Target sequence: MGKIGCQPDVVTHTTLTYGLGKDGRTEEAMALLEEMYHNGLNPDVVTYNTLVNALCKRNKVEEALALHKEMGKRGCQPDVVTYNTVIDGLCKGGRMEEAMSCWWKCVKMA

Starting binder sequence: PTPQERAAFRARLKATSKLRSGELNEREGVREYIRDLRALGVSDEDIKAMVPQLRAWAKRMYAEKAEEAANQ

The target was the pentacotripeptide-repeat region of a PRORP domain-containing protein from Amborella trichopoda. The 72-residue minibinder lay against its C-terminal helices, mainly using binder helices 1 and 3. The site combined a hydrophobic patch, including target M100, W103, W104 and V107, with polar residues such as N84, D88 and E97. All structures and binding outcomes here were computed, and none was measured. Each mutant was compared with the parent sequence, meaning the best design up to that point.

When P1E and L13I were introduced into the parent sequence, predicted binding declined sharply. Binder P1, in the N-terminal loop, had rested against target E97 and M100, while L13 made no lasting contact. Glutamate may have been repelled by E97, but the mutant could not be placed reliably, and the two effects were not separable.

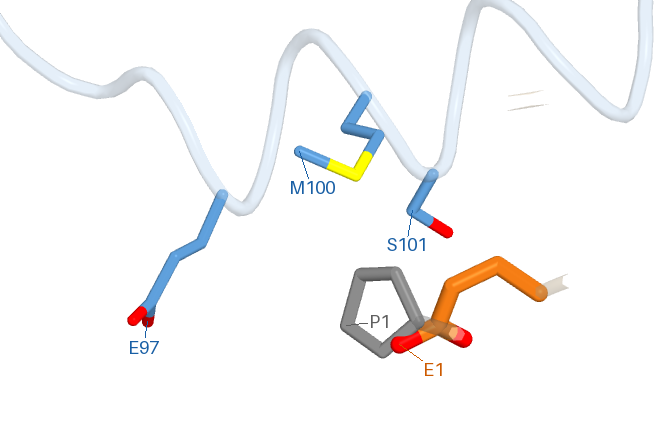
P1E beside target E97, M100 and S101, with the old side chain in gray, the new one in orange and target residues in blue. In every panel, a dashed line is a polar contact in that particular model; the description keeps to bonds found in a majority of the models.

Engineered in together, F9M and R12K greatly loosened modelled binding. In helix 1, F9 had nestled among target I87, C91, A99, M100 and W103, and R12 had hydrogen-bonded to N84 and touched W103. Both replacements gave up a flat group suited to lying against tryptophan, and either could have been responsible.

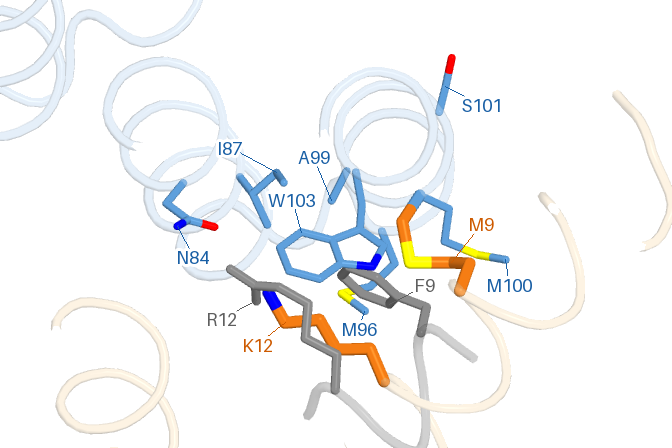
F9M and R12K with target N84, I87, M100 and W103.

Once A56I was adopted, the binder was expected to bind far more loosely. The small alanine in helix 3 had touched target V80. No dependable complex emerged, but a branched side chain plausibly needed more room than that spot offered.

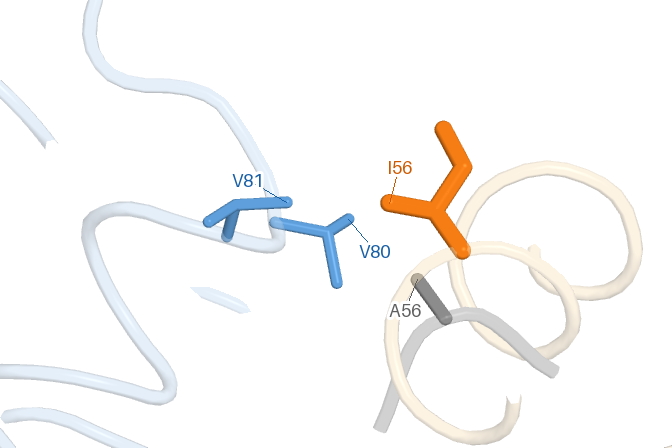
A56I beside target V80 and V81.

The combined R6Q, R60K and E67M change seemed to hurt predicted binding badly. Binder R6 had formed a salt bridge with target E97, R60 had touched N84 and hydrogen-bonded to T85, and E67 had no regular partner. Glutamine could not keep that salt bridge, though its share of the loss was unknown.

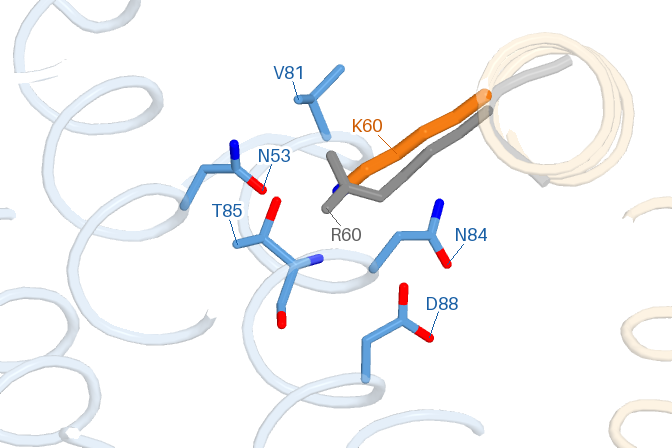
R60K, laid onto the parent's pose, near target N84, T85 and D88.

Computed binding with P1M worsened greatly. Methionine might have suited target M100, which the proline had touched, yet the mutant found no convincing position. The contacts did not explain this.

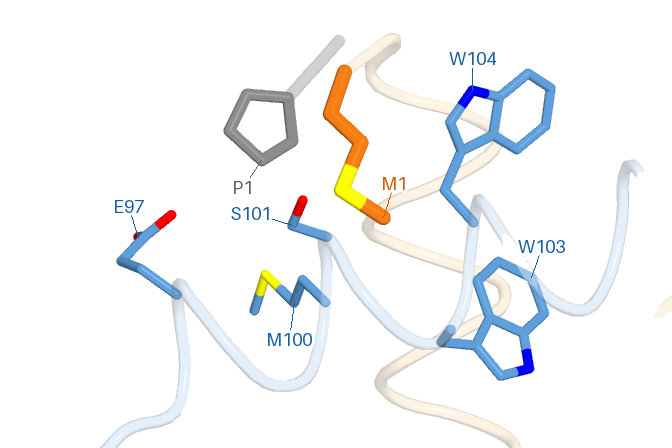
P1M near target E97, M100 and W104.

When E5Q and K48R were introduced, predicted binding fell steeply. Binder E5, early in helix 1, had both leaned on target W104 and hydrogen-bonded to it, whereas K48 had no consistent contact. A neutral amide may have accepted that bond less well, but K48R could not be ruled out.

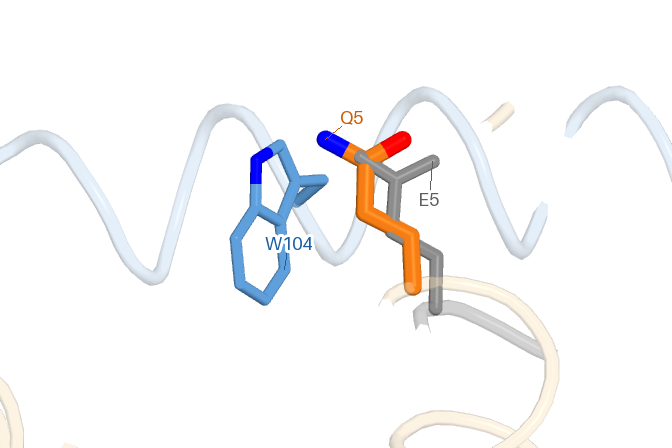
E5Q beside target W104.

Engineered in alone, E5D greatly loosened modelled binding. Aspartate kept the charge but was one methylene shorter, so it may have fallen short of target W104. With the pose uncertain, this suggested only that charge was not enough.

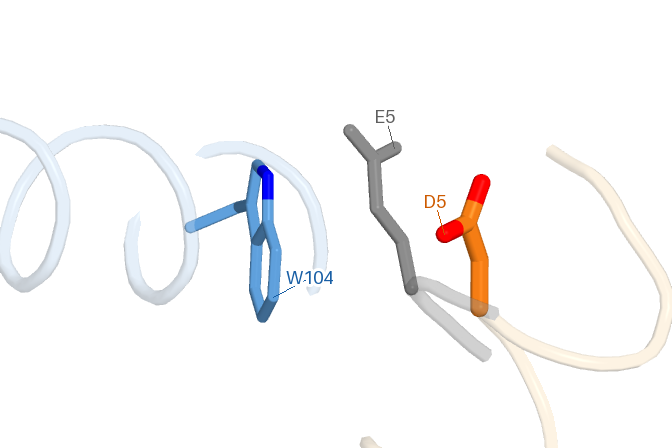
E5D, laid onto the parent's pose, beside target W104.

Once L54M was adopted, the binder was predicted to bind much more loosely. The helix 3 leucine had sat against target W103. Methionine is similarly greasy but more flexible, and perhaps supported the tryptophan less well.

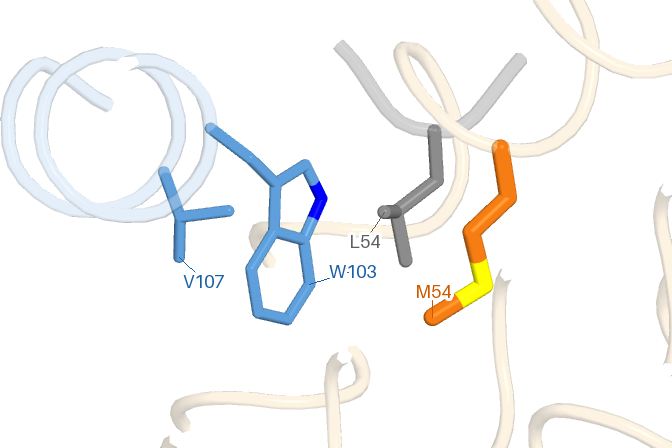
L54M near target W103 and V107.

The R60I change seemed to help predicted binding. The helix 3 arginine had touched target N84 and hydrogen-bonded to T85, while isoleucine instead met V81. That hydrophobic pairing apparently more than repaid the lost polar contact, and this mutant became the parent sequence.

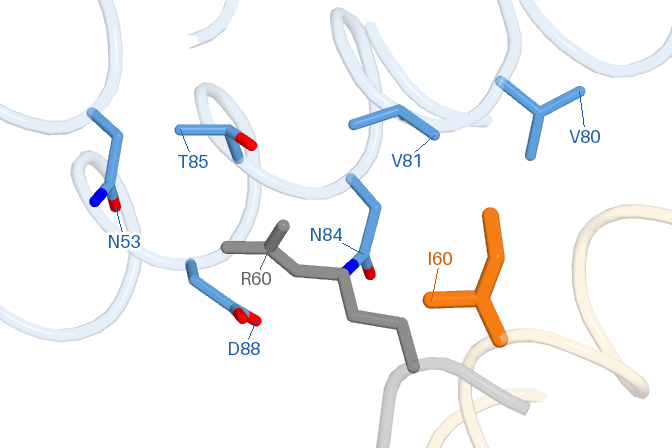
R60I among target V81, N84, T85 and D88.

Computed binding with F9Y worsened sharply. The mutation added only a hydroxyl to the ring lying among target I87, C91, A99, M100 and W103. That nonpolar pocket probably had neither room nor a hydrogen-bonding partner for it.

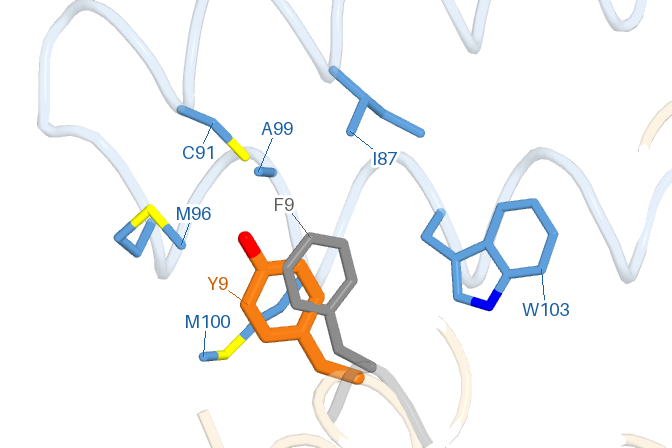
F9Y, laid onto the parent's pose, among target I87, C91, M100 and W103.

When F9V was introduced, predicted binding declined steeply, leaving no trustworthy pose. Valine was still hydrophobic, but probably too short to reach the target residues that had surrounded the ring.

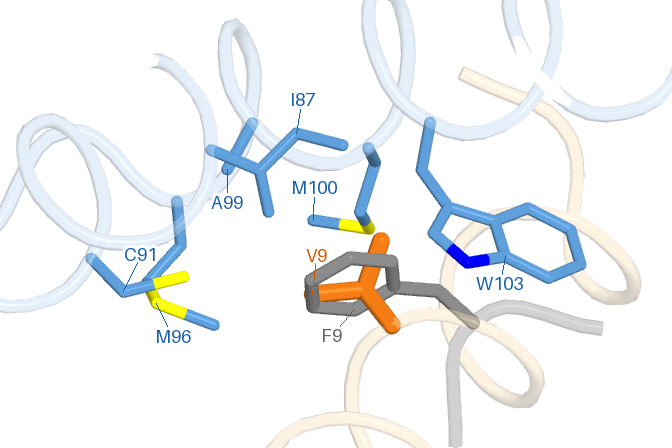
F9V among target I87, C91, A99 and W103.

Engineered in together, P1L, F9M and A56I greatly loosened modelled binding. The original residues had touched target M100, the pocket beside W103, and V80, respectively. A56I had already been costly alone in the earlier parent, so little could be concluded about the other two.

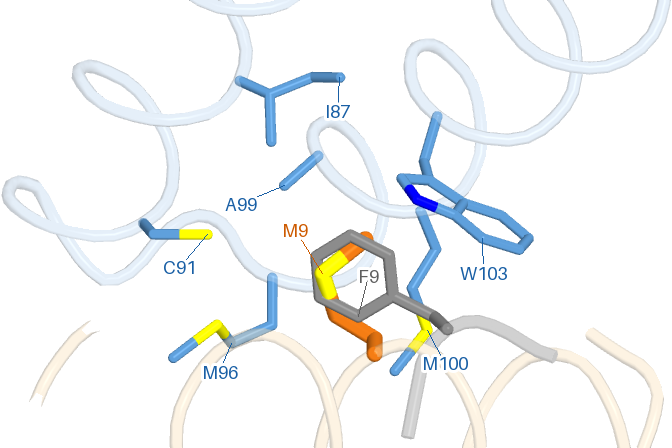
F9M among target I87, C91, M100 and W103.

Once F9K was adopted, the binder was expected to bind far more loosely. Lysine removed the ring and would have brought a charge into the target's nonpolar pocket, where shedding water was likely to be expensive.

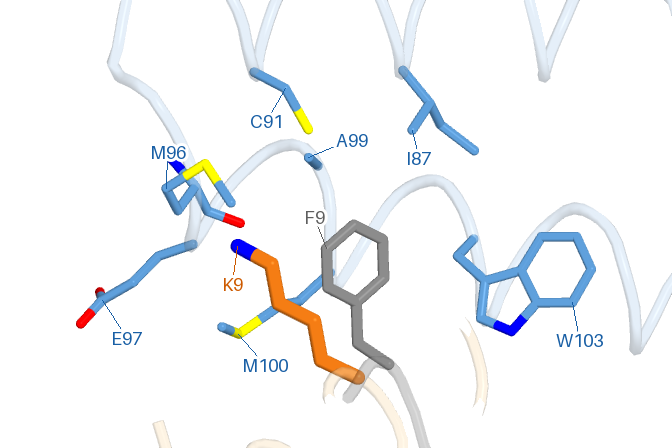
F9K, laid onto the parent's pose, near target E97, M100 and W103.

The combined F9M, D46S and M50F change seemed to hurt predicted binding severely. Besides replacing the F9 ring, it removed the salt bridge from binder D46 to target K108 and put a rigid ring where M50 had fitted against target W104 and V107. Every mutant carrying F9M had fared poorly, but none had tested it alone.

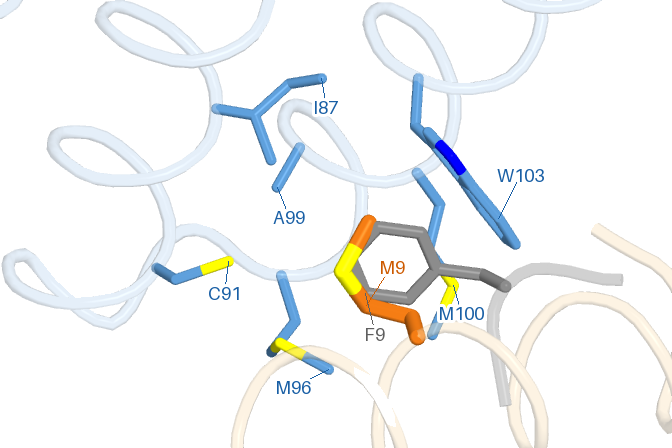
F9M among target C91, A99, M100 and W103.

Computed binding with D46L, K59R and I60R improved. In helix 3, L46 traded the salt bridge to target K108 for hydrophobic contact with W104. The restored R60 left target V81 for T85, and position 59 had no stable contact before or after. Elsewhere, binder Q53 gained hydrogen bonds involving target N84 and the C106 backbone, and binder W57 reached N84, while F9 lost C91 and R20 lost its salt bridge to D88. Leucine against tryptophan was a plausible source of the gain, though it was not isolated. This became the parent sequence, differing from the start only by D46L and K59R.

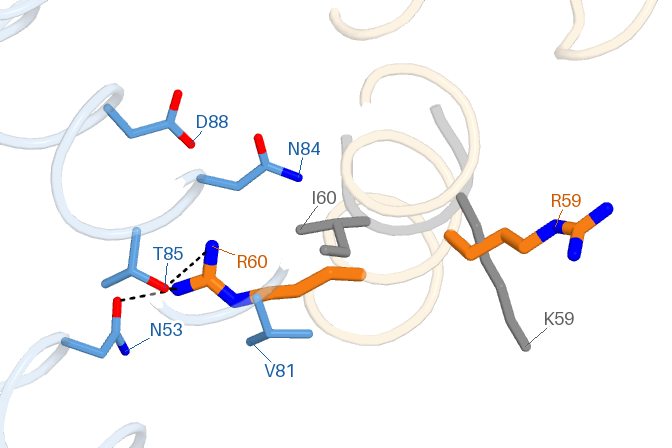
I60R and K59R near target V81, N84, T85 and D88, with the old binder laid onto the new pose.

When E5P was introduced, predicted binding declined sharply. Proline still touched target W104, and binder R20 regained its salt bridge to D88. However, binder P1 lost M100, L46 lost W104, and Q53 lost its bond to the C106 backbone. Proline lacks a backbone NH, so it may have disturbed the start of helix 1 and shifted the binder.

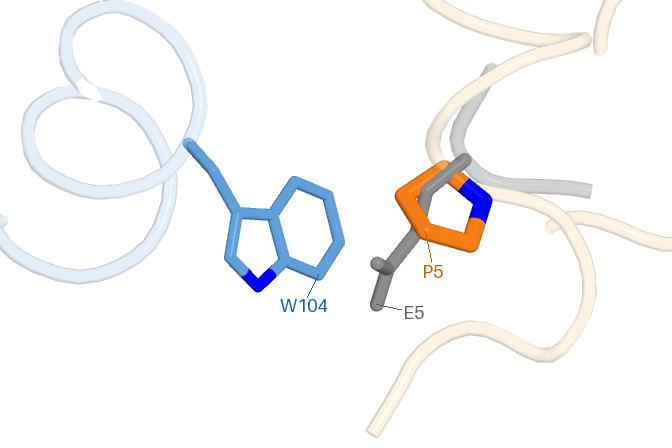
E5P beside target W104.

Engineered in together, R20H, L46I and E67Q greatly loosened modelled binding. Binder R20 had only grazed target D88, L46 had lain against W104, and E67 had by then acquired a hydrogen bond to target Y18 and a salt bridge to K22. Losing that charge pair or reshaping the W104 contact could have mattered, but no reliable pose was available to tell.

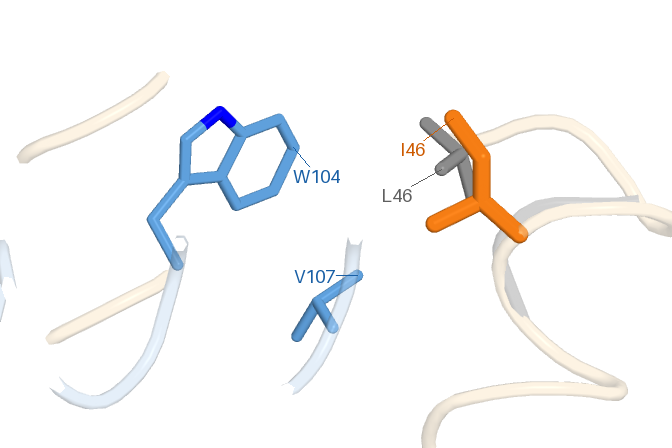
L46I, laid onto the parent's pose, near target W104 and V107.

Once P1F and R12F were adopted, the binder was predicted to bind more tightly. Where proline had touched only target M100, F1 also covered S101 and W104. F12 gave up the arginine's hydrogen bond to target N84 but stayed against W103. Binder R20 recovered its salt bridge to D88 and Q53 gained a hydrogen bond to N84, while F9 lost I87, and Q53 lost V107 and its bond to the C106 backbone. Broad rings probably suited the two tryptophans, although neither mutation could be credited alone. Both were carried into the parent sequence.

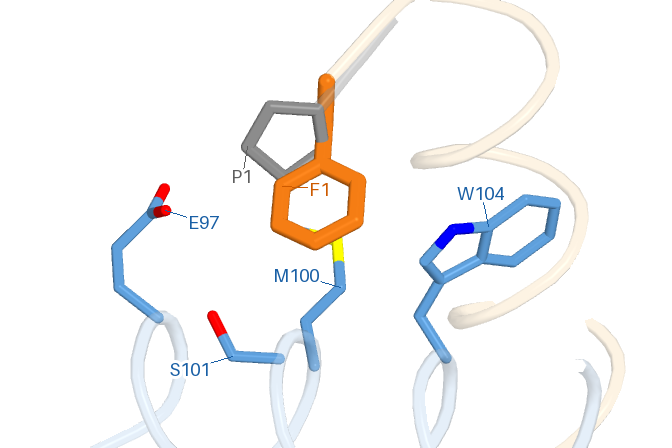
P1F with target E97, M100, S101 and W104.

The F9I change seemed to hurt predicted binding heavily. Even with the new aromatic residues nearby, a branched aliphatic side chain apparently could not replace the flat ring against target A99, M100 and W103.

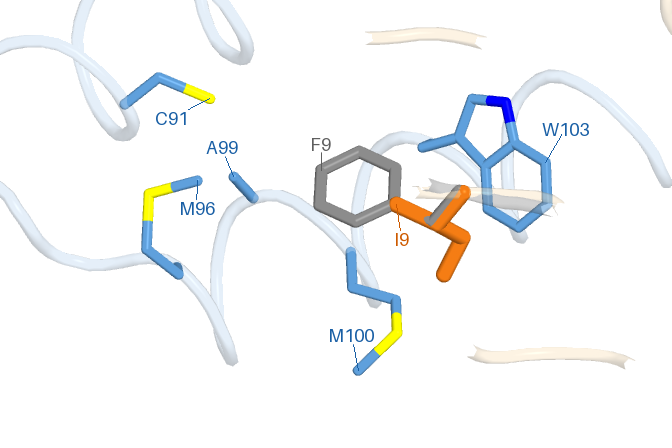
F9I among target A99, M100 and W103.

The best design overall carried P1F, R12F, D46L and K59R. It was predicted to bind far better than the starting binder, with a confidently modelled interface.

Final binder sequence: FTPQERAAFRAFLKATSKLRSGELNEREGVREYIRDLRALGVSDELIKAMVPQLRAWARRMYAEKAEEAANQ

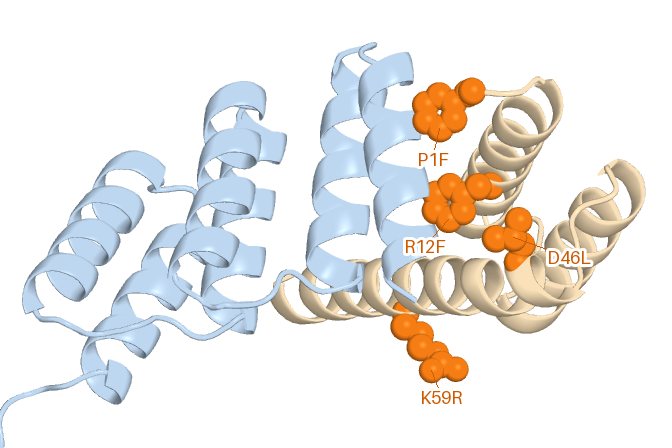
The final complex, with the target in pale blue, the binder in pale orange and side chains that differ from the start as orange spheres.

The predictions favored hydrophobic cover for target M100, W103 and W104. The clearest preference was phenylalanine at binder position 9, where smaller, hydroxylated and charged replacements all did much worse. Phenylalanines at 1 and 12 and leucine at 46 extended that cover, though each arrived with other mutations, and methionine at 1 showed that greasiness alone was insufficient. The best design also kept M50 against target W103 and V107, leucine at 54, a small alanine at 56 facing V80, and glutamate at 5 beside W104.

Around that patch, the favored design used polar and complementary charged groups. Binder Q53 hydrogen-bonded to target N84 and W103, and binder W57 to D88. Salt bridges joined binder R6 to target E97, R20 and R60 to D88, E64 to K57, and E67 to K22, although position 60 also accepted isoleucine. The predictions argued against replacing F9, enlarging A56, or putting aspartate or proline at 5, and even a swap as mild as L54M carried a large predicted cost.